Mutating an antibody Fv against a Dyella protein

The target is the three component ABC system middle component from Dyella.

Target sequence: MAIKAFQNYATLTRSPLVLAPVIESFFFALERQERSILLSYLVLPIVLHAPSRKFLENARSTSSLITFCKNKDFLVGLSARVERWKSVTGIAIQNSVSCNHLEVKEDLSIAAGLVANEVEGLMPKEMKAAKNLAKLMSPYSVPAVYRILGVGRL

Starting Fv, with VH and VL each numbered sequentially: VH: EVKLVESGGGLVQPGGSLRLSCATSGFTFKDYAMAWVRQPPGKALEWLAFIESESHNDTTDYSASVKGRFTISRDNSQSILYLQMNTLRAEDSATYYCARFRWRFLKELYWGQGTLVTVSA VL: QVLMTQTPLSLPVSLGDQASISCRSSQSLLDGENVNALEWYLQKPGQSPKLLIYKASTRYSGVPDRFSGSGSGTDFTLKISRVEAEDLGVYYCFQRFDVPLTFGGGTKLEIK

A model of the two together, with the target as the first chain:
């Protein structure tokens, strides 16, 4: 019972359709810049990690990505989590673009799509954390974000 | 198209109360932090209070000069920012501005035109 | 609280001169990747402040290139290479590093 319930919950929370609103919330809050689509790979590994999510839920407008990175527990295993979620992220982004919730621009930045709206989702805490993560990342270029987080490869 | 319009200023006696409003339009209000800044006649700008966006739980902070006397609040459904000012003093006489900001290091701090508050015995 | 100290308080100039305004913070405004949470504003009489420079050195859209910001950490400078009449007013530095957010005391740029 309990093991199967955990496995079913983990399967449900890994669905690209369930997770797409989390990634959309990130981009709706992110200041647009070239190649920002590459930041999408960082969203799920961070906001689905409970300690990181809780920090982001309680973050203030004066919080910074540098302050986030001072807590080593947030960074341990992050590169592995990025790889683990990479394909799910790709499918979720493709779904959001196909539904016109997001639009990929020529410079590989992401904008709100034609039918973008504030979404309702199954994961409101993760959506809040994703919005706050986007704000922490907005001051930096894509390469700088990856360097600060210690994630060397995409 | 971002518009911030302050109202509610006027003449008030010391010890009195006043509530300022800032009607906003042209942006998704709940996604932005908001602040009140004042400027006494001929003096420097003073930041008074701010209230976080909905994603930061509408958390508030105050300068020492107004903490305990002033209350910042927001109505995210009507897109209105408020400043409740109690126990007013002569040194609270100033033009009061509402301001929108987003996050540390980000550009775009939009200001209203201000509303004048005069506290006079 | 982060204290912001501007000098000079008054800066008389002739049109066409270079002007330089200093701002010092009581703590570093630097966030590890050469990003400083320091802004410069110009306020003309009867107007709201207008943003000139953010992140210490980045000009806001539409701001003439005669304005430049420099400095890092605790010491910042705004320079106007050739002062024009429209540049007159009171300049403020402003920190967005920590709450409460704080302004400098202002520098009035005025004609000799």
């Amino acid at each position: 019972m309990a093991i199967k319930a955990f496995q079913n919950y983990a399967t449900l929370t890994r669905s690209p359709l369930v997770l797409a609103p989390v990634i959309e919330s990130f981009f709706f809050a992110l200041e647009r810049q070239e190649r920002s689509i590459l930041l999408s790979y960082l969203v799920l590994p961070i906001v689905l990690h409970a300690p990181s999510r809780k920090f982001l839920e309680n973050a203030r407008s004066t919080s910074s990505l540098i302050t986030f990175c001072k807590n080593k527990d947030f960074l341990v295993g992050l590169s592995a989590r990025v790889e683990r979620w990479k394909s799910v992220t790709g499918i979720a982004i493709q779904n959001s673009v196909s539904c016109n919730h997001l639009e990929v621009k020529e410079d590989l930045s992401i904008a709100a799509g034609l039918v973008a709206n504030e979404v309702e989702g199954l994961m409101p805490k993760e959506m809040k954390a994703a919005k706050n993560l986007a704000k922490l990342m907005s001051p930096y270029s894509v390469p700088a974000v990856y360097r600060i987080l210690g994630v060397g490869r995409l | 198209e971002v518009k911030l319009v302050e109202s509610g200023g006027g003449l008030v006696q010391p010890g009195g109360s006043l509530r300022l409003s800032c009607a906003t339009s042209g942006f998704t209000f709940k996604d932005y932090a908001m602040a009140w800044v004042r400027q006494p006649p001929g003096k420097a700008l003073e930041w008074l209070a701010f209230i976080e966006s909905e994603s930061h739980n509408d958390t508030t902070d105050y300068s020492a000069s107004v903490k305990g006397r002033f209350t910042i609040s927001r109505d995210n459904s009507q897109s209105i920012l408020y400043l409740q000012m109690n126990t007013l003093r002569a040194e609270d006489s100033a033009t009061y501005y509402c301001a929108r900001f987003r996050w540390r290091f980000l550009k775009e701090l939009y200001w209203g035109q201000g509303t004048l508050v005069t506290v006079s015995a | 609280q982060v204290l912001m100290t501007q000098t000079p308080l008054s800066l008389p100039v002739s049109l066409g001169d270079q002007a330089s305004i200093s701002c010092r913070s009581s703590q570093s405004l630097l966030d590890g990747e050469n990003v400083n949470a320091l802004e410069w504003y110009l306020q003309k009489p009867g107007q709201s402040p207008k943003l000139l420079i953010y992140k210490a050195s980045t000009r806001y859209s539409g701001v003439p290139d005669r304005f430049s910001g420099s400095g890092s950490g605790t010491d910042f400078t705004l320079k106007i290479s050739r002062v024009e009449a429209e540049d007159l007013g009171v300049y403020y530095c402003f920190q967005r590093f920590d709450v409460p957010l704080t302004f400098g005391g202002g520098t009035k740029l005025e004609i000799k």

Every structure described here, and every gain, loss or lack of change in binding, is computed rather than measured.

What does VH S55V + VH F105Y + VL V35L do to the starting design? The mutant is predicted to bind worse, so the start remains the incumbent. In CDR-H2, VH Ser55 hydrogen-bonds to target Asn132 and Lys135, whereas valine has no hydroxyl and only grazes target Lys128. VH Tyr105 and VL Leu35 preserve the contacts with target Pro139 and Tyr140, making the lost serine bonds the likelier cause.

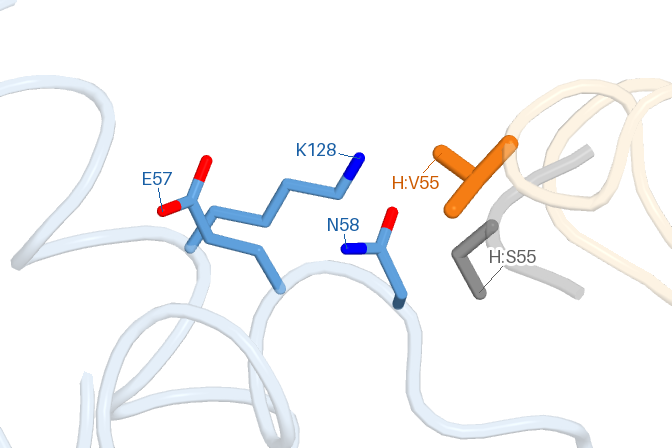
VH S55V near target Glu57, Asn58 and Lys128, with the old binder overlaid on the new pose (old side chain gray, new orange, target blue). In every panel, a dashed line is a polar contact in that particular model; only those that persist from model to model count as bonds in the text.

How does VH S53P + VH R102M fare? Predicted binding is far worse. Proline removes the CDR-H2 hydroxyl that bonds to target Lys135, and methionine cannot replace the CDR-H3 arginine's bond to the backbone of target Ala29. The mutant cannot be placed reliably on the target, so both explanations are inferences.

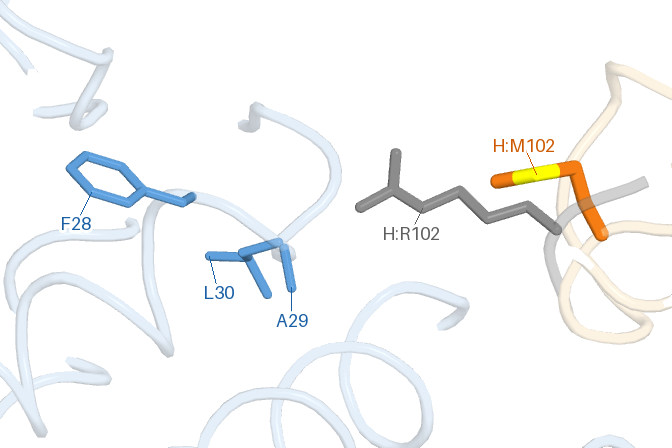
VH R102M beside target Phe28, Ala29 and Leu30.

What about VH S55V + VL D31F? This pair is predicted to bind far worse, with no dependable model of the complex. Valine again removes the hydroxyl facing target Asn132 and Lys135. In CDR-L1, phenylalanine replaces an aspartate that touches target Ile66 and hydrogen-bonds to Tyr140, so polar contacts are probably lost on both chains.

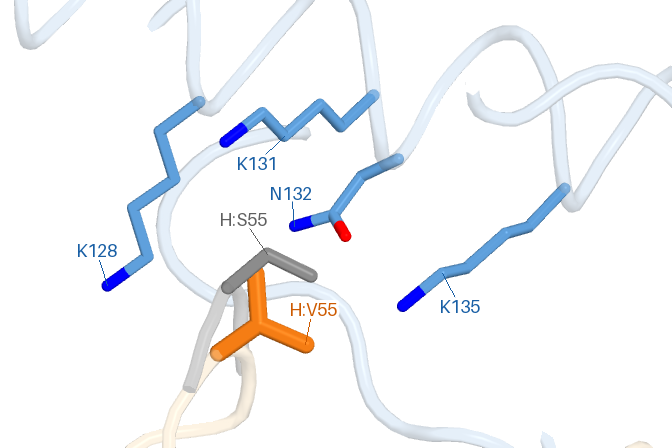
VH S55V with target Lys128, Lys131, Asn132 and Lys135.

Does VH S55Q + VH H56L + VL D98H help? No, it is expected to bind far worse, and its placement is uncertain. VH Ser55 and His56 both meet target Asn132 and Lys135, and a longer amide next to a nonpolar leucine may fit that polar surface poorly. VL Asp98, in CDR-L3, has no stable contact to lose.

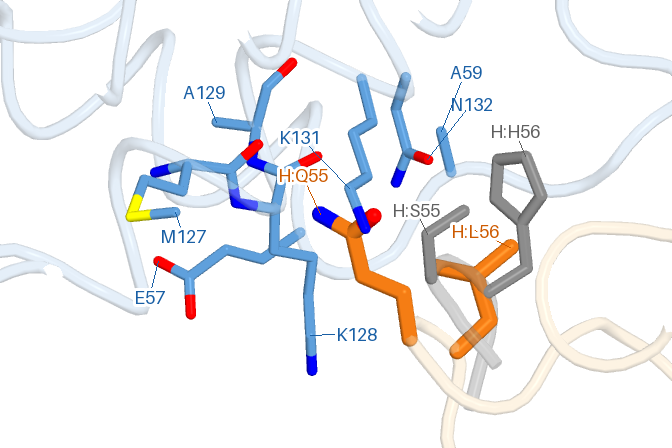
VH S55Q + VH H56L overlaid on the earlier pose, near target Ala59, Lys128, Lys131 and Asn132.

What follows from VH E52Y + VH F101E + VL G32S? Binding is computed to be far worse, and no clear binding mode emerges. VH Glu52 in CDR-H2 forms a salt bridge with target Arg60 and hydrogen-bonds to both backbone and side chain of target Ser61. Neutral, bulky tyrosine is unlikely to reproduce this. VH Phe101 and VL Gly32 only brush the target, though changing them could disturb their loops.

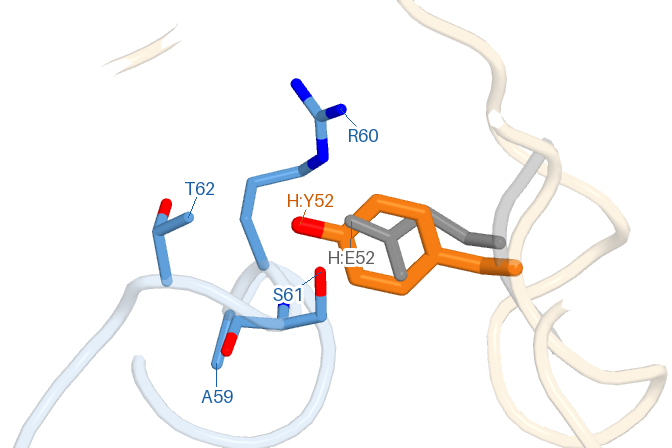
VH E52Y overlaid on the earlier pose, beside target Arg60, Ser61 and Thr62.

How does VH D31A + VH F105L compare? It is predicted to bind worse. VH Asp31 in CDR-H1 lies at the fringe of target Lys131 and Lys135, while VH Phe105 in CDR-H3 rests against target Pro139. Losing the charge or the ring could matter, but the modelled complex is too uncertain to say which.

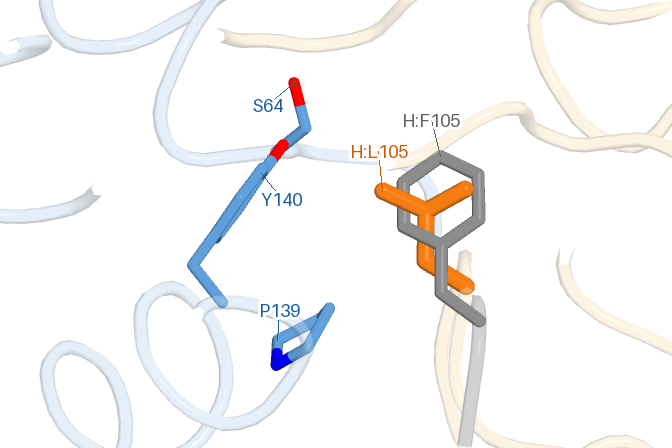
VH F105L near target Ser64, Pro139 and Tyr140.

What happens with VH S53G + VH L106I + VL F97Y? Predicted binding is about the same, and the mutations are not kept. Glycine gives up the bond to target Lys135, while VH Ile106 in CDR-H3 reaches target Glu31 as well as Ser138. Either ring at VL 97 merely skims target Thr62. Small losses and gains may cancel.

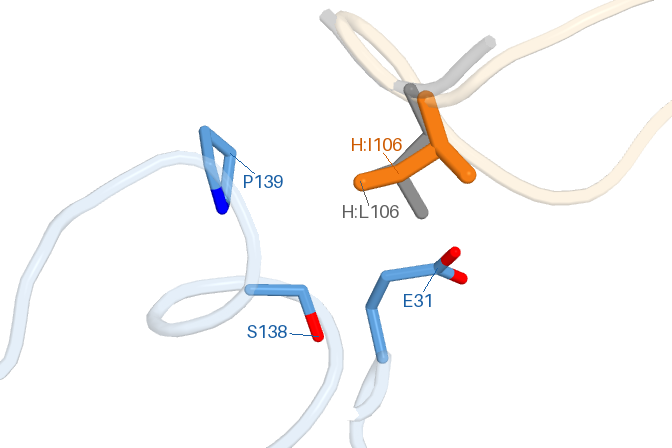
VH L106I with target Glu31, Ser138 and Pro139.

And VH N57W + VH W103E? The prediction is far worse binding, without a trustworthy structure. VH Trp103 in CDR-H3 lies against target Arg60, Ser61, Ser63, Lys135 and Leu136, a surface that a smaller, charged glutamate probably cannot cover. The other mutation removes the CDR-H2 amide that bonds to target Lys128 and the backbone of Glu57.

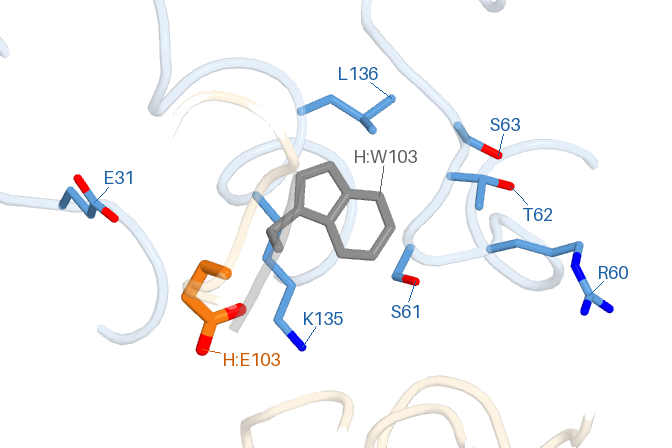
VH W103E among target Arg60, Ser61, Ser63, Lys135 and Leu136.

Where does VH K30R + VH E52N + VH S55W lead? It is predicted to bind far worse, and its pose is unresolved. Arginine could in principle keep the CDR-H1 salt bridge to target Glu118. The likelier problems are asparagine, which lacks the charge to pair with target Arg60, and tryptophan, which may crowd the helix carrying target Asn132.

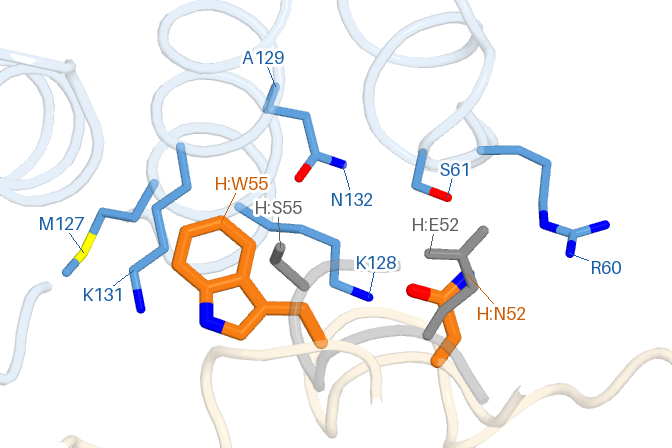
VH E52N + VH S55W overlaid on the earlier pose, near target Arg60, Ser61, Lys128 and Asn132.

What is the effect of VH H56S + VL D31L? This mutant is predicted to bind better and becomes the incumbent. The CDR-H2 histidine sits against target Ala59, Arg60, Asn132 and Lys135, and serine trades that packing for a hydrogen bond to the Ala59 backbone. A small polar residue may suit this spot between positive side chains. VL Leu31 loses the contact with target Ile66 but bonds to Tyr140 through its own backbone. Neither mutation is tested alone, so the credit cannot be assigned.

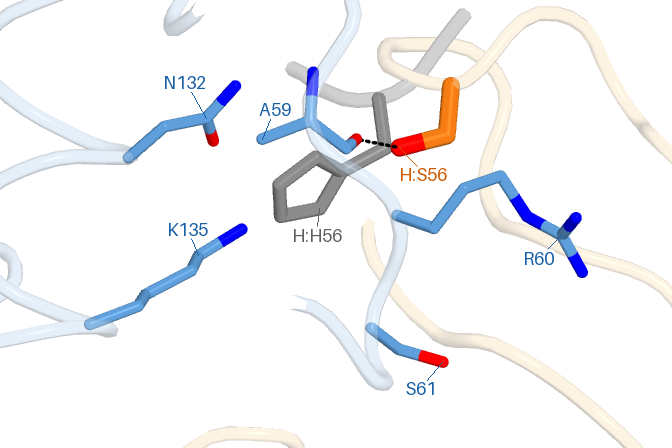
VH H56S with target Ala59, Arg60, Asn132 and Lys135.

Can VH F50W + VH E52Y + VH S56T build on that? No, modelled binding is far worse, with no settled pose. Tyrosine again removes the charge facing target Arg60. Tryptophan enlarges a side chain at the edge of target Arg60 and Ser61, and threonine adds a methyl near Ala59, so CDR-H2 may also become crowded.

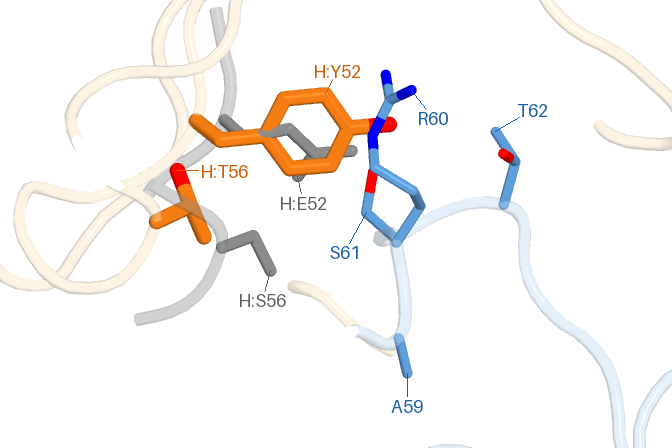
VH E52Y + VH S56T overlaid on the earlier pose, along target Ala59 to Thr62.

What comes of VH R104Q + VH F105Y + VH L106Q, all in CDR-H3? It is predicted to bind far better and takes over as the incumbent. Beforehand, VH Arg104 has no persistent contact and VH Leu106 leans on target Glu31. Now both glutamines lie against Glu31, which also accepts hydrogen bonds from the VH Gln106 side chain and the backbones of VH Tyr105 and Gln106. The tyrosine retains the contact with target Pro139, while VH Trp103 exchanges target Ala59, Arg60 and Ser61 for Ala29. Supplying an acidic residue with donors plausibly explains the gain, which belongs to the set as a whole.

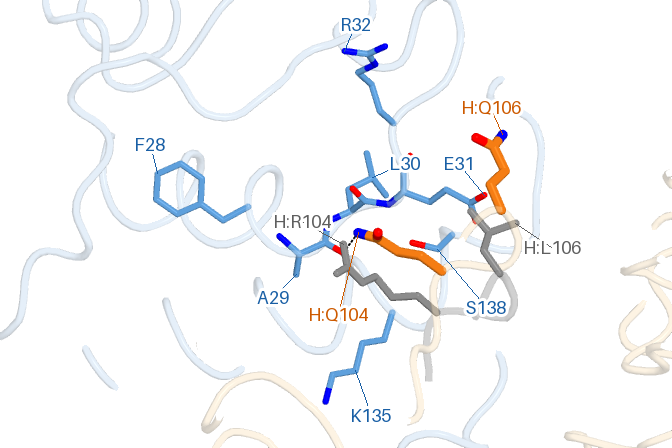
VH R104Q + VH L106Q near target Ala29, Glu31, Arg32 and Ser138.

How does VH S55D + VH K107P + VL V99F do? It is predicted to bind worse than the new incumbent. Aspartate swaps the serine's side-chain hydrogen bonds for a salt bridge with target Lys135, and VL Phe99 in CDR-L3 firms up a glancing contact with target Arg60 and Thr62. VH 107 has no lasting contact before or after. These apparent gains do not explain the result.

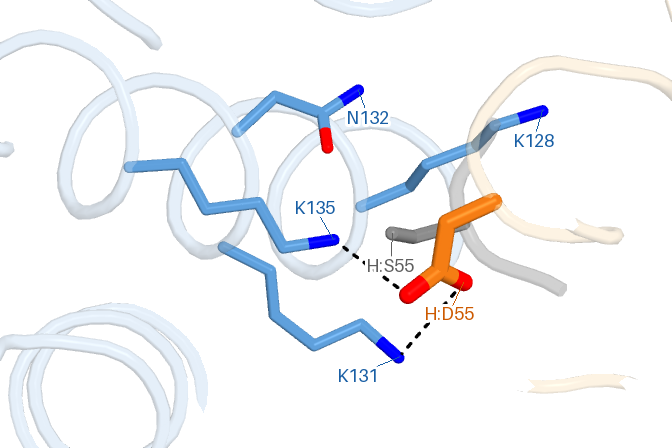
VH S55D facing target Lys128, Lys131, Asn132 and Lys135.

What if the combination is VH S55D + VH R102G + VL V99F? Predicted binding is again worse. The same salt bridge and phenylalanine contacts appear, and glycine replaces a CDR-H3 arginine that by now has no steady partner. However, VH Ser53 loses its bond to target Lys135 and VH Trp103 leaves target Ala29, which may outweigh the additions.

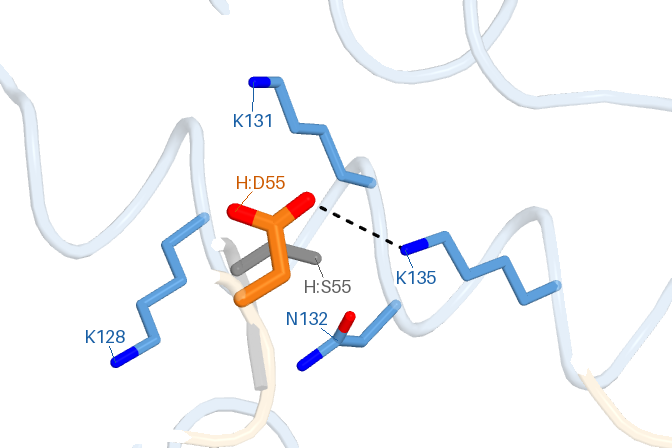
VH S55D beside target Lys131, Asn132 and Lys135.

Does VL G32A + VL L101F change anything? Yes, it is predicted to bind far worse and cannot be positioned with confidence. VL Gly32 in CDR-L1 only skirts target Ile66 and Tyr140, as VL Leu101 in CDR-L3 does target Thr62. Such faint contacts explain little, though larger residues might distort the loops.

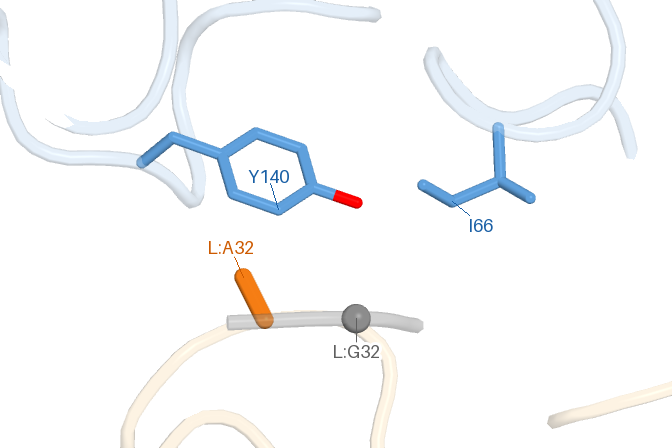
VL G32A near target Ile66 and Tyr140.

What does VH S55H + VH N57Y + VL K55Y bring? Computed binding is far worse, and the pose shifts. VH His55 loses the bonds to target Asn132 and Lys135, its backbone bonding to Lys128 instead. VH Tyr57 gives up the asparagine's bond to that lysine. In CDR-L2, VL Tyr55 still touches target Pro139 but no longer bonds to its backbone. The rings seem unable to match the original hydrogen-bond geometry.

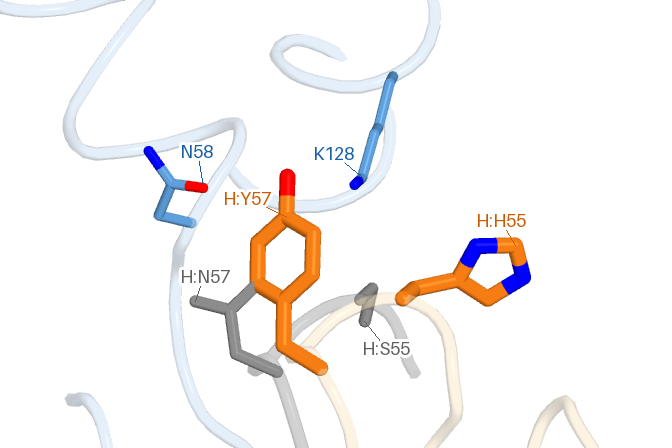
VH S55H + VH N57Y near target Asn58 and Lys128, with the old binder overlaid on the new pose.

How about VH S55D + VH L109E? This mutant is predicted to bind worse, so the incumbent stands. The binder shifts, and VH Asp55 bonds through its backbone to target Lys128 in place of the serine's links to Asn132 and Lys135. Neither residue at VH 109, in CDR-H3, holds a target contact, so any effect there is probably indirect.

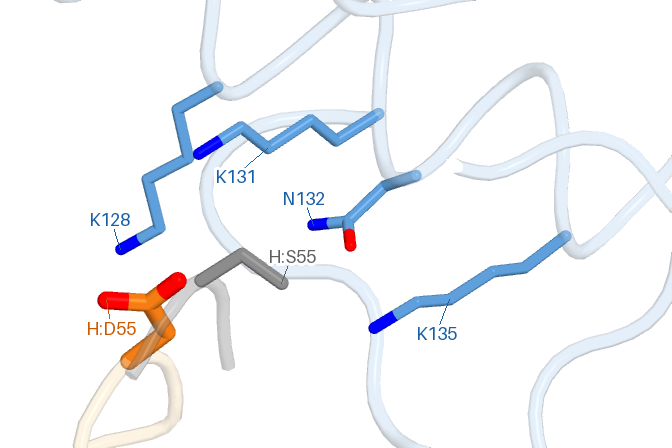
VH S55D alongside target Lys128, Lys131, Asn132 and Lys135.

The best design overall carries VH H56S + VH R104Q + VH F105Y + VH L106Q + VL D31L. It is predicted to bind far better than the start, with a confidently modelled interface.

Final sequence: VH: EVKLVESGGGLVQPGGSLRLSCATSGFTFKDYAMAWVRQPPGKALEWLAFIESESSNDTTDYSASVKGRFTISRDNSQSILYLQMNTLRAEDSATYYCARFRWQYQKELYWGQGTLVTVSA VL: QVLMTQTPLSLPVSLGDQASISCRSSQSLLLGENVNALEWYLQKPGQSPKLLIYKASTRYSGVPDRFSGSGSGTDFTLKISRVEAEDLGVYYCFQRFDVPLTFGGGTKLEIK

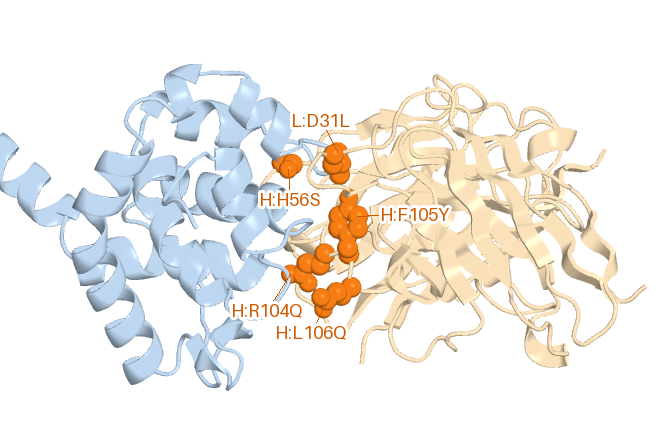
The final complex, with the target pale blue, the binder pale orange and side chains that differ from the start as orange spheres.

Against this target, the predictions favor a compact, polar CDR-H2. That means an acid at VH 52 for target Arg60 and Ser61, serine at VH 55 for target Asn132 and Lys135, serine at VH 56 for the target Ala59 backbone, and an amide at VH 57 for target Lys128. In CDR-H3 they favor tryptophan at VH 103 against target Ala29 and Lys135, an aromatic ring at VH 105 on target Pro139, and neutral amides at VH 104 and 106 around target Glu31. The best design also keeps VL Glu33 paired with target Arg147, VL Leu31 and Val35 beside target Tyr140, and VL Lys55 bonded to the target Pro139 backbone.

The predictions disfavor removing the charge at VH 52, making VH 103 acidic, adding bulky rings to CDR-H2, and enlarging VL Gly32 and Leu101 together. Every mutant that replaces VH Ser55 is predicted to bind worse, even when it gains a salt bridge. Because all the mutations come in groups, these preferences are firmer for the combinations than for any single position.